# Substitutions in a minibinder for an actinomycete histidine kinase

How can a small helical protein grip a face of β-strands and loops where nonpolar side chains lie among arginines and acidic residues? That is the problem posed by this site on a histidine kinase from Actinomycetes. Every structure and binding effect here is a computational prediction rather than a laboratory measurement.

The target sequence is: MEPAPGLERLAELVDRFAGGDVEITLRREGEPDGVSPVVGLAVYRIVQEALTNVVKHSGARHAAVSVVRRDGRLTVEVVDDGPSATPPASGGFGPAGMRERAAAAGGRIDYGPLPGGGYRVRAELPARGDNGGERP

The 63-residue binder starts as: MGRFSEETRYFVRGLYRIFRYQRTGTDDISDAEADRIVDRILANPDEARNENLTEIVQDYMDQ

Predicted structure:
Amino acid sequence: MEPAPGLERLAELVDRFAGGDVEITLRREGEPDGVSPVVGLAVYRIVQEALTNVVKHSGARHAAVSVVRRDGRLTVEVVDDGPSATPPASGGFGPAGMRERAAAAGGRIDYGPLPGGGYRVRAELPARGDNGGERP
Amino acid sequence: MGRFSEETRYFVRGLYRIFRYQRTGTDDISDAEADRIVDRILANPDEARNENLTEIVQDYMDQ
């Protein structure tokens, strides 16, 4: 059984999207160890969906991805400079799907257009998942 | 100073290019000029917390 992807696979994921017309920066701070599998998978899928929208739908030239583990929390952020402020519905799971992934990991997510243009996805999740406990 | 990792500084430069492009339609500044702007953005380390970098760069652009 292959293990589900987690924080350790984020660089590979970003590299997959960075081969096109979009320059993507990745910033990681804090140790990936001690992050529950549920949270790790949620972060991976949120970044995957956000970058899919950037590369396939936004027309962006630049995107910036940040994953910071601090004080028992993970903060995930994806920002791009695409001309479209409207998130695409096709090819992705959309805003409701991202909210469900964040909630399933015990966190929350905010997303929408930025005042100066572009789009931001930002999630905050507990590093250990649902109230710091692991689930069977 | 050297309080921020190179990855963090590179990320802030990326954010600056994002917001500059969105506001001006240009992205042709040199890396040296962008780095000087990053230095100004990160000059107050108490305000430049890791979690708030996007807002800090946006606030810089709006001044």

Each variant is compared with the parent sequence, meaning the best design so far.

## 1. E51->Q

Binder loop residue E51 hydrogen-bonds through its backbone to target R122. Would E51->Q make a stronger or a weaker candidate?

Neither; it is predicted to be equivalent, and the parent sequence stays. Q51 hydrogen-bonds to target T75 instead, and binder L53 gains contact with target R27. The negative charge seems dispensable.

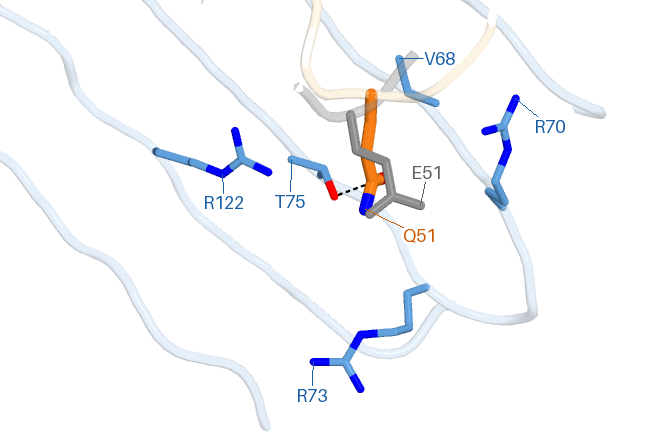
E51->Q near target T75 and R122, with the old side chain gray, the new one orange and target residues blue. Dashes in these pictures mark polar contacts in a single prediction; the text counts only contacts that most of the models share.

## 2. F11->M

F11, in the binder's first helix, rests against target R27, A64, V65 and S66. Does F11->M weaken predicted binding?

Yes, in the prediction it does, and the substitution is dropped. The variant cannot be placed reliably on the target. A flexible methionine probably covers these strands less well than a flat ring.

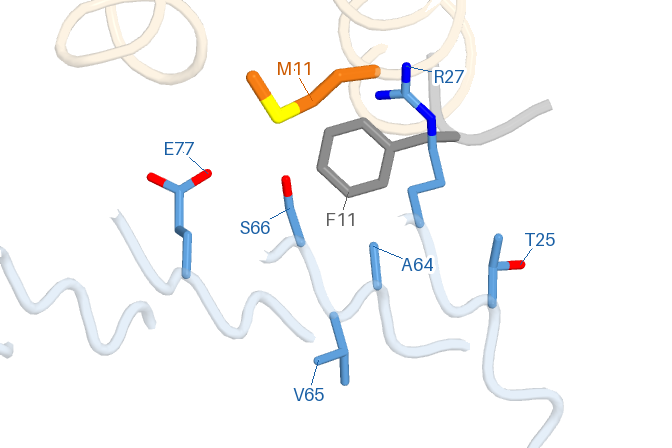
F11->M beside target R27, A64, V65 and S66.

## 3. Q22->R

Binder Q22, also in helix 1, hydrogen-bonds to the backbone of target D81, G82 and G118, and touches D81 and G117. Is Q22->R expected to improve, impair or maintain binding?

Predicted binding improves greatly, and this variant becomes the parent sequence. R22 lies against target D81, P83 and G117 and hydrogen-bonds to the P83 backbone, while binder Q58 gains a bond to the target P115 backbone. A long, positive side chain plausibly suits these loops, with their aspartate and accessible backbone.

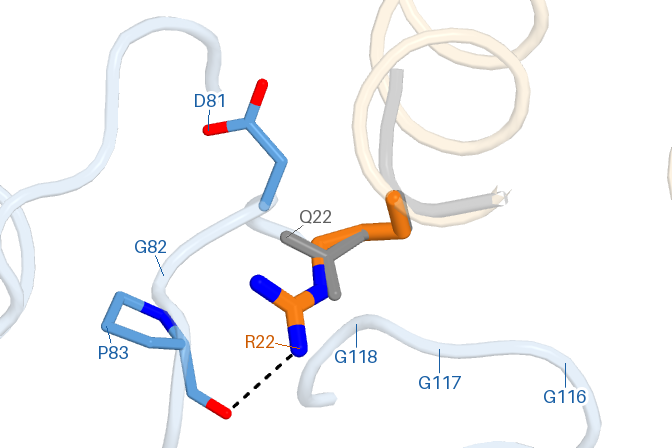
Q22->R among target D81, G82, P83, G117 and G118.

## 4. E55->R

E55, in binder helix 4, forms a salt bridge with target R120. Would E55->R be worth keeping?

No, predicted binding declines sharply, and no dependable bound arrangement emerges. Reversing the charge presumably turns attraction to R120 into repulsion.

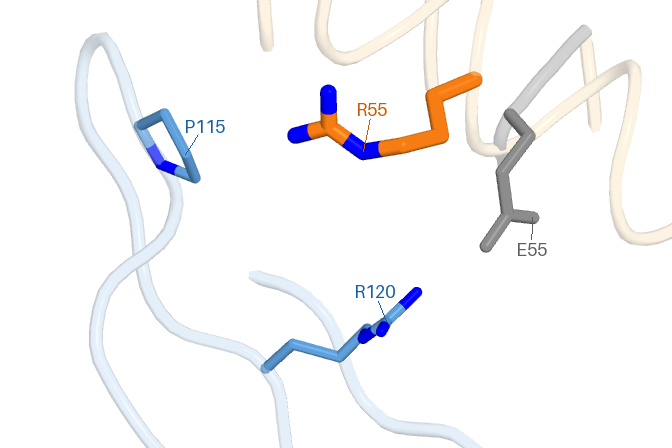
E55->R near target P115 and R120.

## 5. F11->R

Binder F11 still covers target R27 and A64 through S66. Does F11->R make the modelled association less stable?

Yes, the computed association is far less stable, so F11 stays. The binder's placement becomes uncertain. Arginine probably fails to reproduce the ring's packing, and it would bring positive charge near target R27.

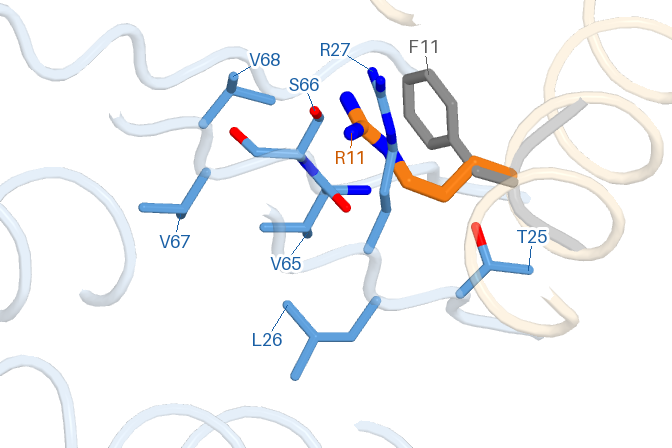
F11->R, with the variant laid onto the earlier design's pose, near target R27, V65 and S66.

## 6. F11->M with R22 present

The parent sequence now carries R22, and its F11 meets the same strand residues as before. Is F11->M a stronger or a weaker candidate in this setting?

Much weaker, the prediction suggests, and it is set aside. M11 reaches the same target residues as the ring. Elsewhere, binder Y21 gains contact with target H62, binder R17 loses it, and binder N50 loses its backbone bond to target R27. Having the same neighbors apparently does not ensure the same fit.

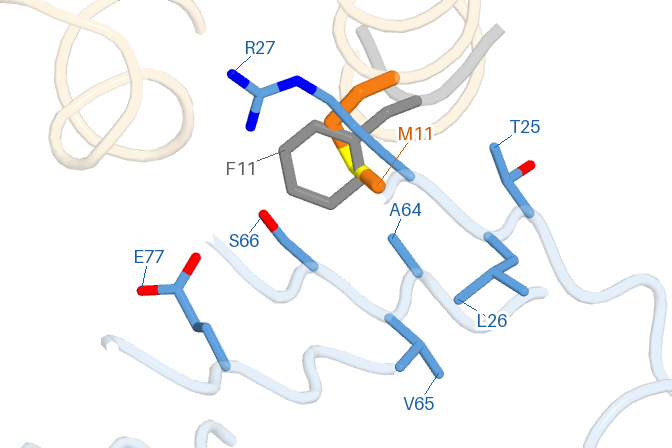
F11->M against target R27, A64, V65 and S66.

## 7. E7->K

E7, early in binder helix 1, touches target R27 and holds R28 through a salt bridge and a hydrogen bond to its backbone. Does E7->K weaken computed binding?

Yes, predicted binding falls steeply, and E7 remains. The variant finds no convincing position on the target, probably because the neighboring arginines repel lysine.

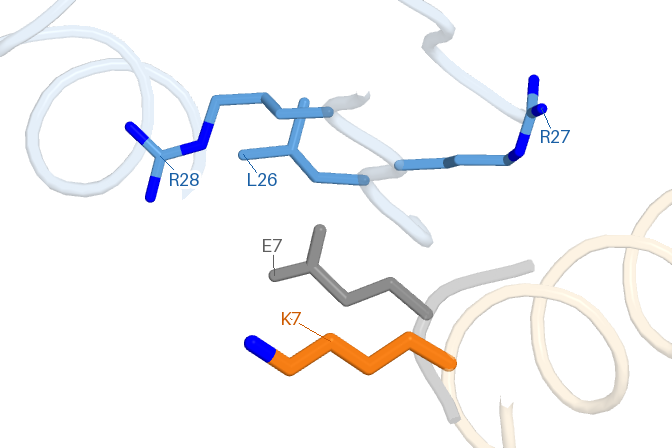
E7->K near target L26, R27 and R28.

## 8. E7->Q

Binder E7 offers target R28 both a charge and a hydrogen bond. Is E7->Q expected to improve, impair or maintain binding?

It is predicted to maintain binding, leaving the parent sequence unchanged. Q7 keeps the R27 contact and the bond to the R28 backbone, while binder L15 loses touch with target A64. The salt bridge appears to be optional.

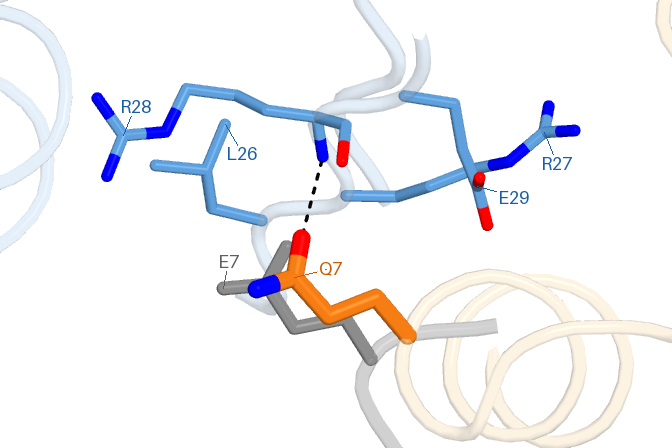
E7->Q beside target R27 and R28.

## 9. E7->P

Binder E7 lies along target R27 and reaches the backbone of R28. Would E7->P be worth keeping?

Not especially; modelled binding barely changes. P7 retains only the R27 contact. Binder Y21 gains target H62, while binder L15, R22 and N50 lose their links to target A64, P83 and R27, respectively. Even the hydrogen bond to R28 seems expendable, and proline may be tolerated because it sits near the start of the helix.

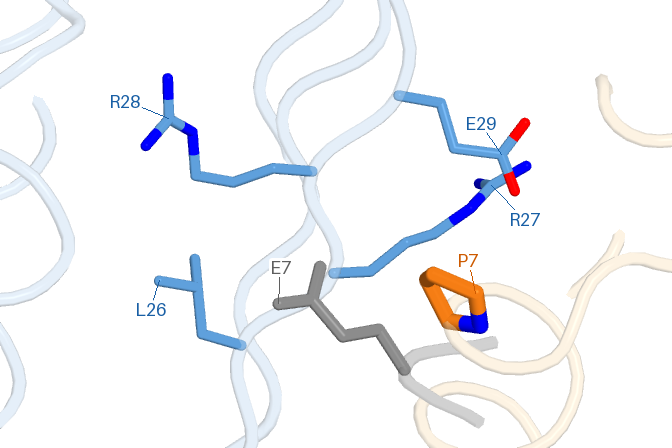
E7->P beside target R27 and R28.

## 10. Y21->R

Y21, in binder helix 1, leans on target R61 and D81. Does Y21->R make the computed association less stable?

No, the predicted association becomes more stable, and R21 joins the parent sequence. It keeps both contacts and adds a salt bridge to D81 and a hydrogen bond to that residue's backbone, although binder R22 loses touch with target P83. Pairing with D81 apparently outweighs the like charge of nearby R61.

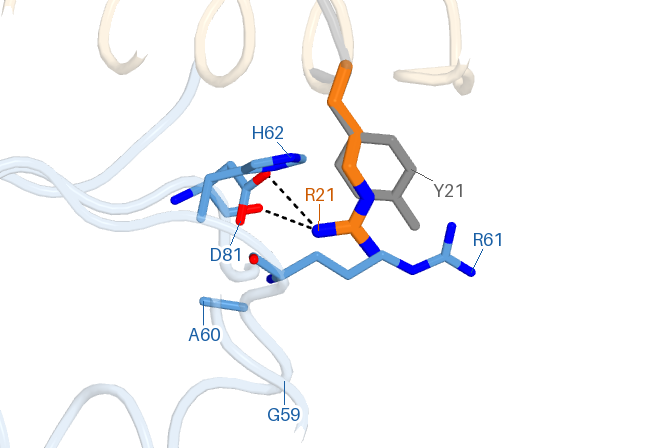
Y21->R near target R61, H62 and D81.

## 11. Q58->V

Q58, in binder helix 4, hydrogen-bonds to the backbone of target P115. Would Q58->V make a stronger or a weaker candidate?

Neither; the two look equivalent in the prediction, so Q58 stays. V58 only grazes P115, and binder E55 comes near the like charge of target E77. The lost hydrogen bond probably contributes little.

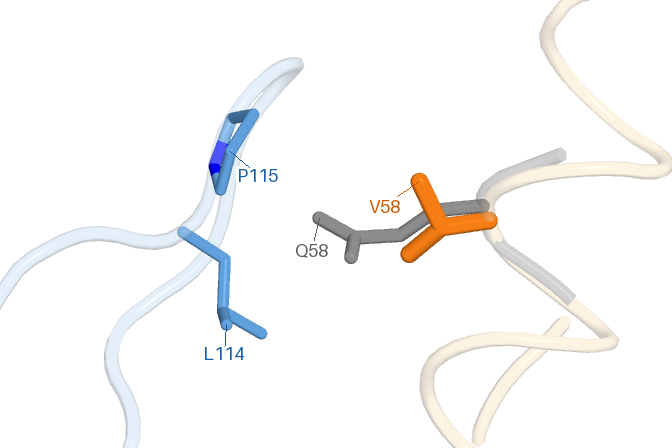
Q58->V near target L114 and P115.

## 12. N50->Y

Binder loop residue N50 rests on target R27 and hydrogen-bonds to it through both backbone and side chain. Does N50->Y weaken predicted binding?

No, computed binding looks unaffected, and the parent sequence stands. Y50 merely brushes target R27 and R70, while binder R22 regains target P83. The bonds from N50 may be unimportant, or their loss may be offset.

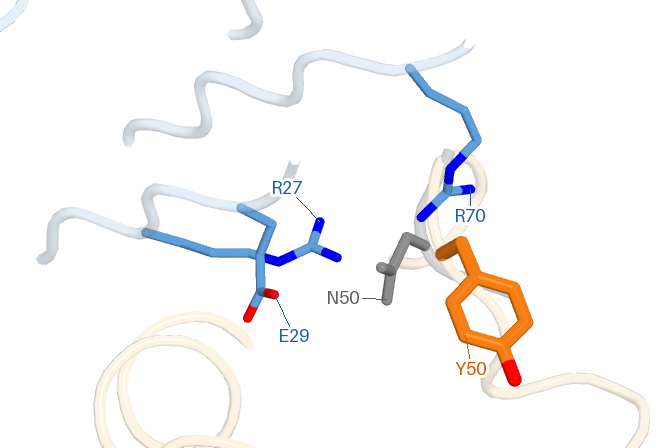
N50->Y near target R27, E29 and R70.

## 13. E7->R

Binder E7 still touches target R27 and pairs with R28. Is E7->R expected to improve, impair or maintain binding?

It is predicted to impair binding severely and is discarded. R7 makes no lasting contact with the target, though binder Y10 settles against target T25. As with lysine, positive charge beside the target's arginines is the probable cause.

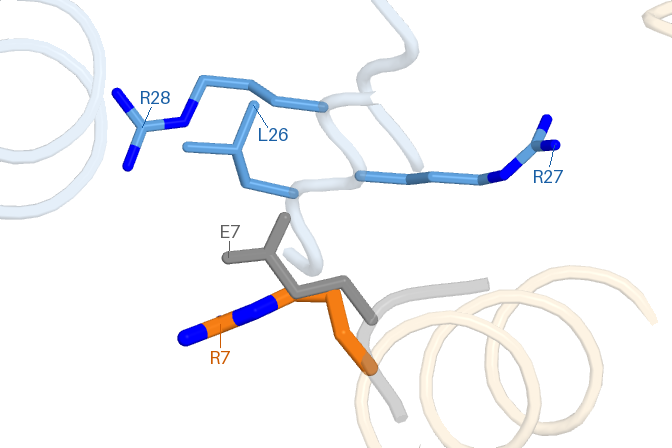
E7->R near target L26, R27 and R28.

## 14. E7->D

The side chain of binder E7 extends past target R27 to bond with R28. Would E7->D be worth keeping?

Not especially; predicted binding is about the same. The shorter D7 touches R27 but loses the bonds to R28, and binder Y10 meets target T25. Avoiding positive charge seems to matter more here than making any particular bond.

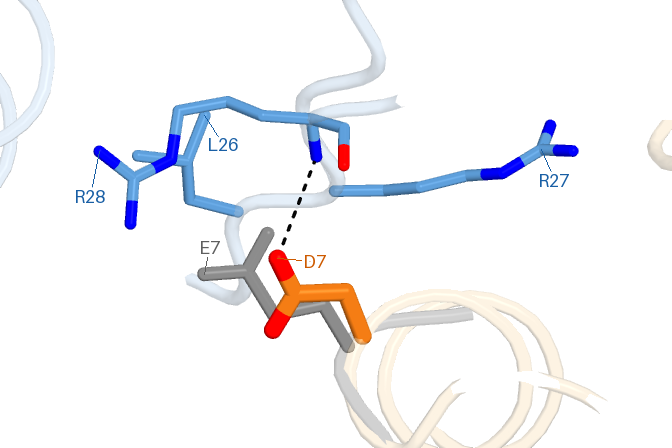
E7->D beside target R27 and R28.

## 15. L15->M

L15, midway along binder helix 1, sits on target A64 and V79. Does L15->M make the predicted association less stable?

Yes, the modelled association is less stable, so L15 stays. M15 touches the same residues, binder R22 regains target P83, and binder E55 approaches target E77. The contacts do not clearly explain the decline, though branched leucine may fit this nonpolar patch better.

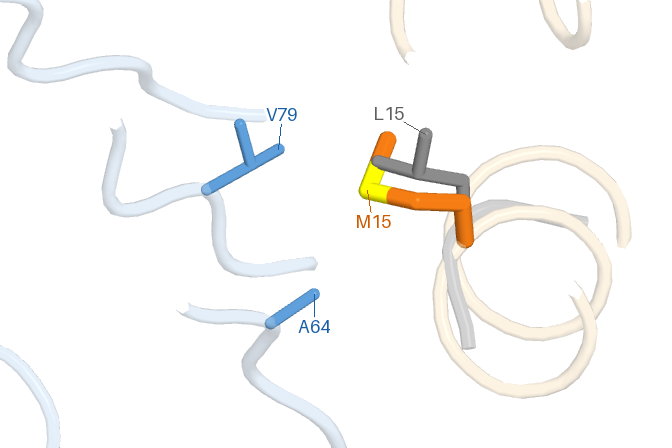
L15->M against target A64 and V79.

## 16. Y10->R

Y10, in binder helix 1, makes only glancing contact with target T25. Would Y10->R make a stronger or a weaker candidate?

Neither; it is predicted to be equivalent and is not adopted. R10 also just skims T25, suggesting that this position is too peripheral for the change to matter.

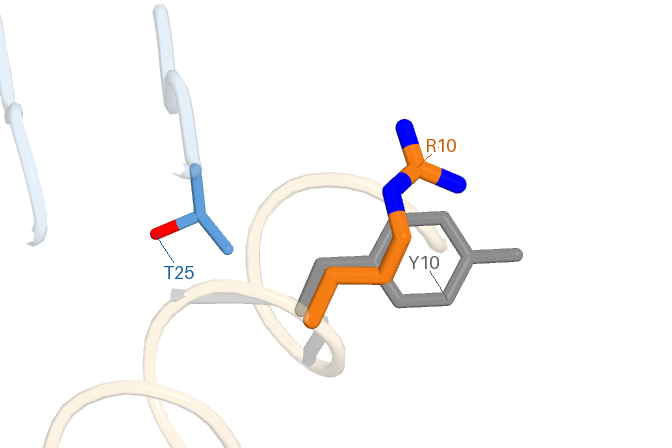
Y10->R near target T25.

## 17. E51->P

In the current parent sequence, binder loop residue E51 forms a salt bridge with target R70. Does E51->P weaken modelled binding?

No, it strengthens predicted binding and is kept. P51 nestles against target V68 and T75, and binder R49 gains a salt bridge with target E29. Meanwhile, binder T8 loses hydrogen bonds to target R27 and E29, binder D27 loses one to target H62, and binder E55 nears target E77. Since glutamine made little difference in the starting design, the gain probably comes from proline's packing or a stiffer loop rather than from removing the charge.

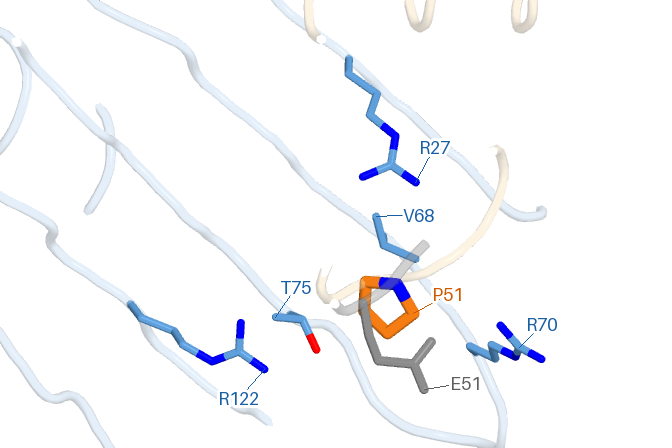
E51->P near target V68, R70 and T75.

## What this target wants from a binder

The best design carries Y21->R/Q22->R/E51->P. It is predicted to bind far better than the starting design, with a confidently modelled interface.

Its sequence is: MGRFSEETRYFVRGLYRIFRRRRTGTDDISDAEADRIVDRILANPDEARNPNLTEIVQDYMDQ

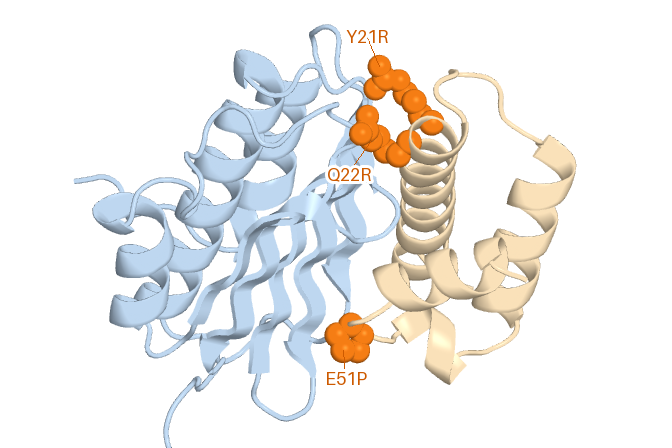
The whole final complex, with the target pale blue, the binder pale orange and side chains that differ from the start shown as orange spheres.

The predictions favor a nonpolar center on binder helix 1, with aromatic F11 over target R27 and A64 through S66, and branched L15 on target A64 and V79. Binder I18 and F19 extend this surface toward target H62 and L114, but neither is tested by substitution.

Around that center, they favor arginines at binder positions 21 and 22 beside target D81, proline at 51 against target V68 and T75, and glutamate at 55 facing target R120. Binder position 7 accepts the acidic and neutral residues tried, while positions 10, 50 and 58 each tolerate the one replacement examined.

The predictions argue against positive charge at binder positions 7, 11 and 55, all of which face target arginines, and against methionine in place of F11 or L15.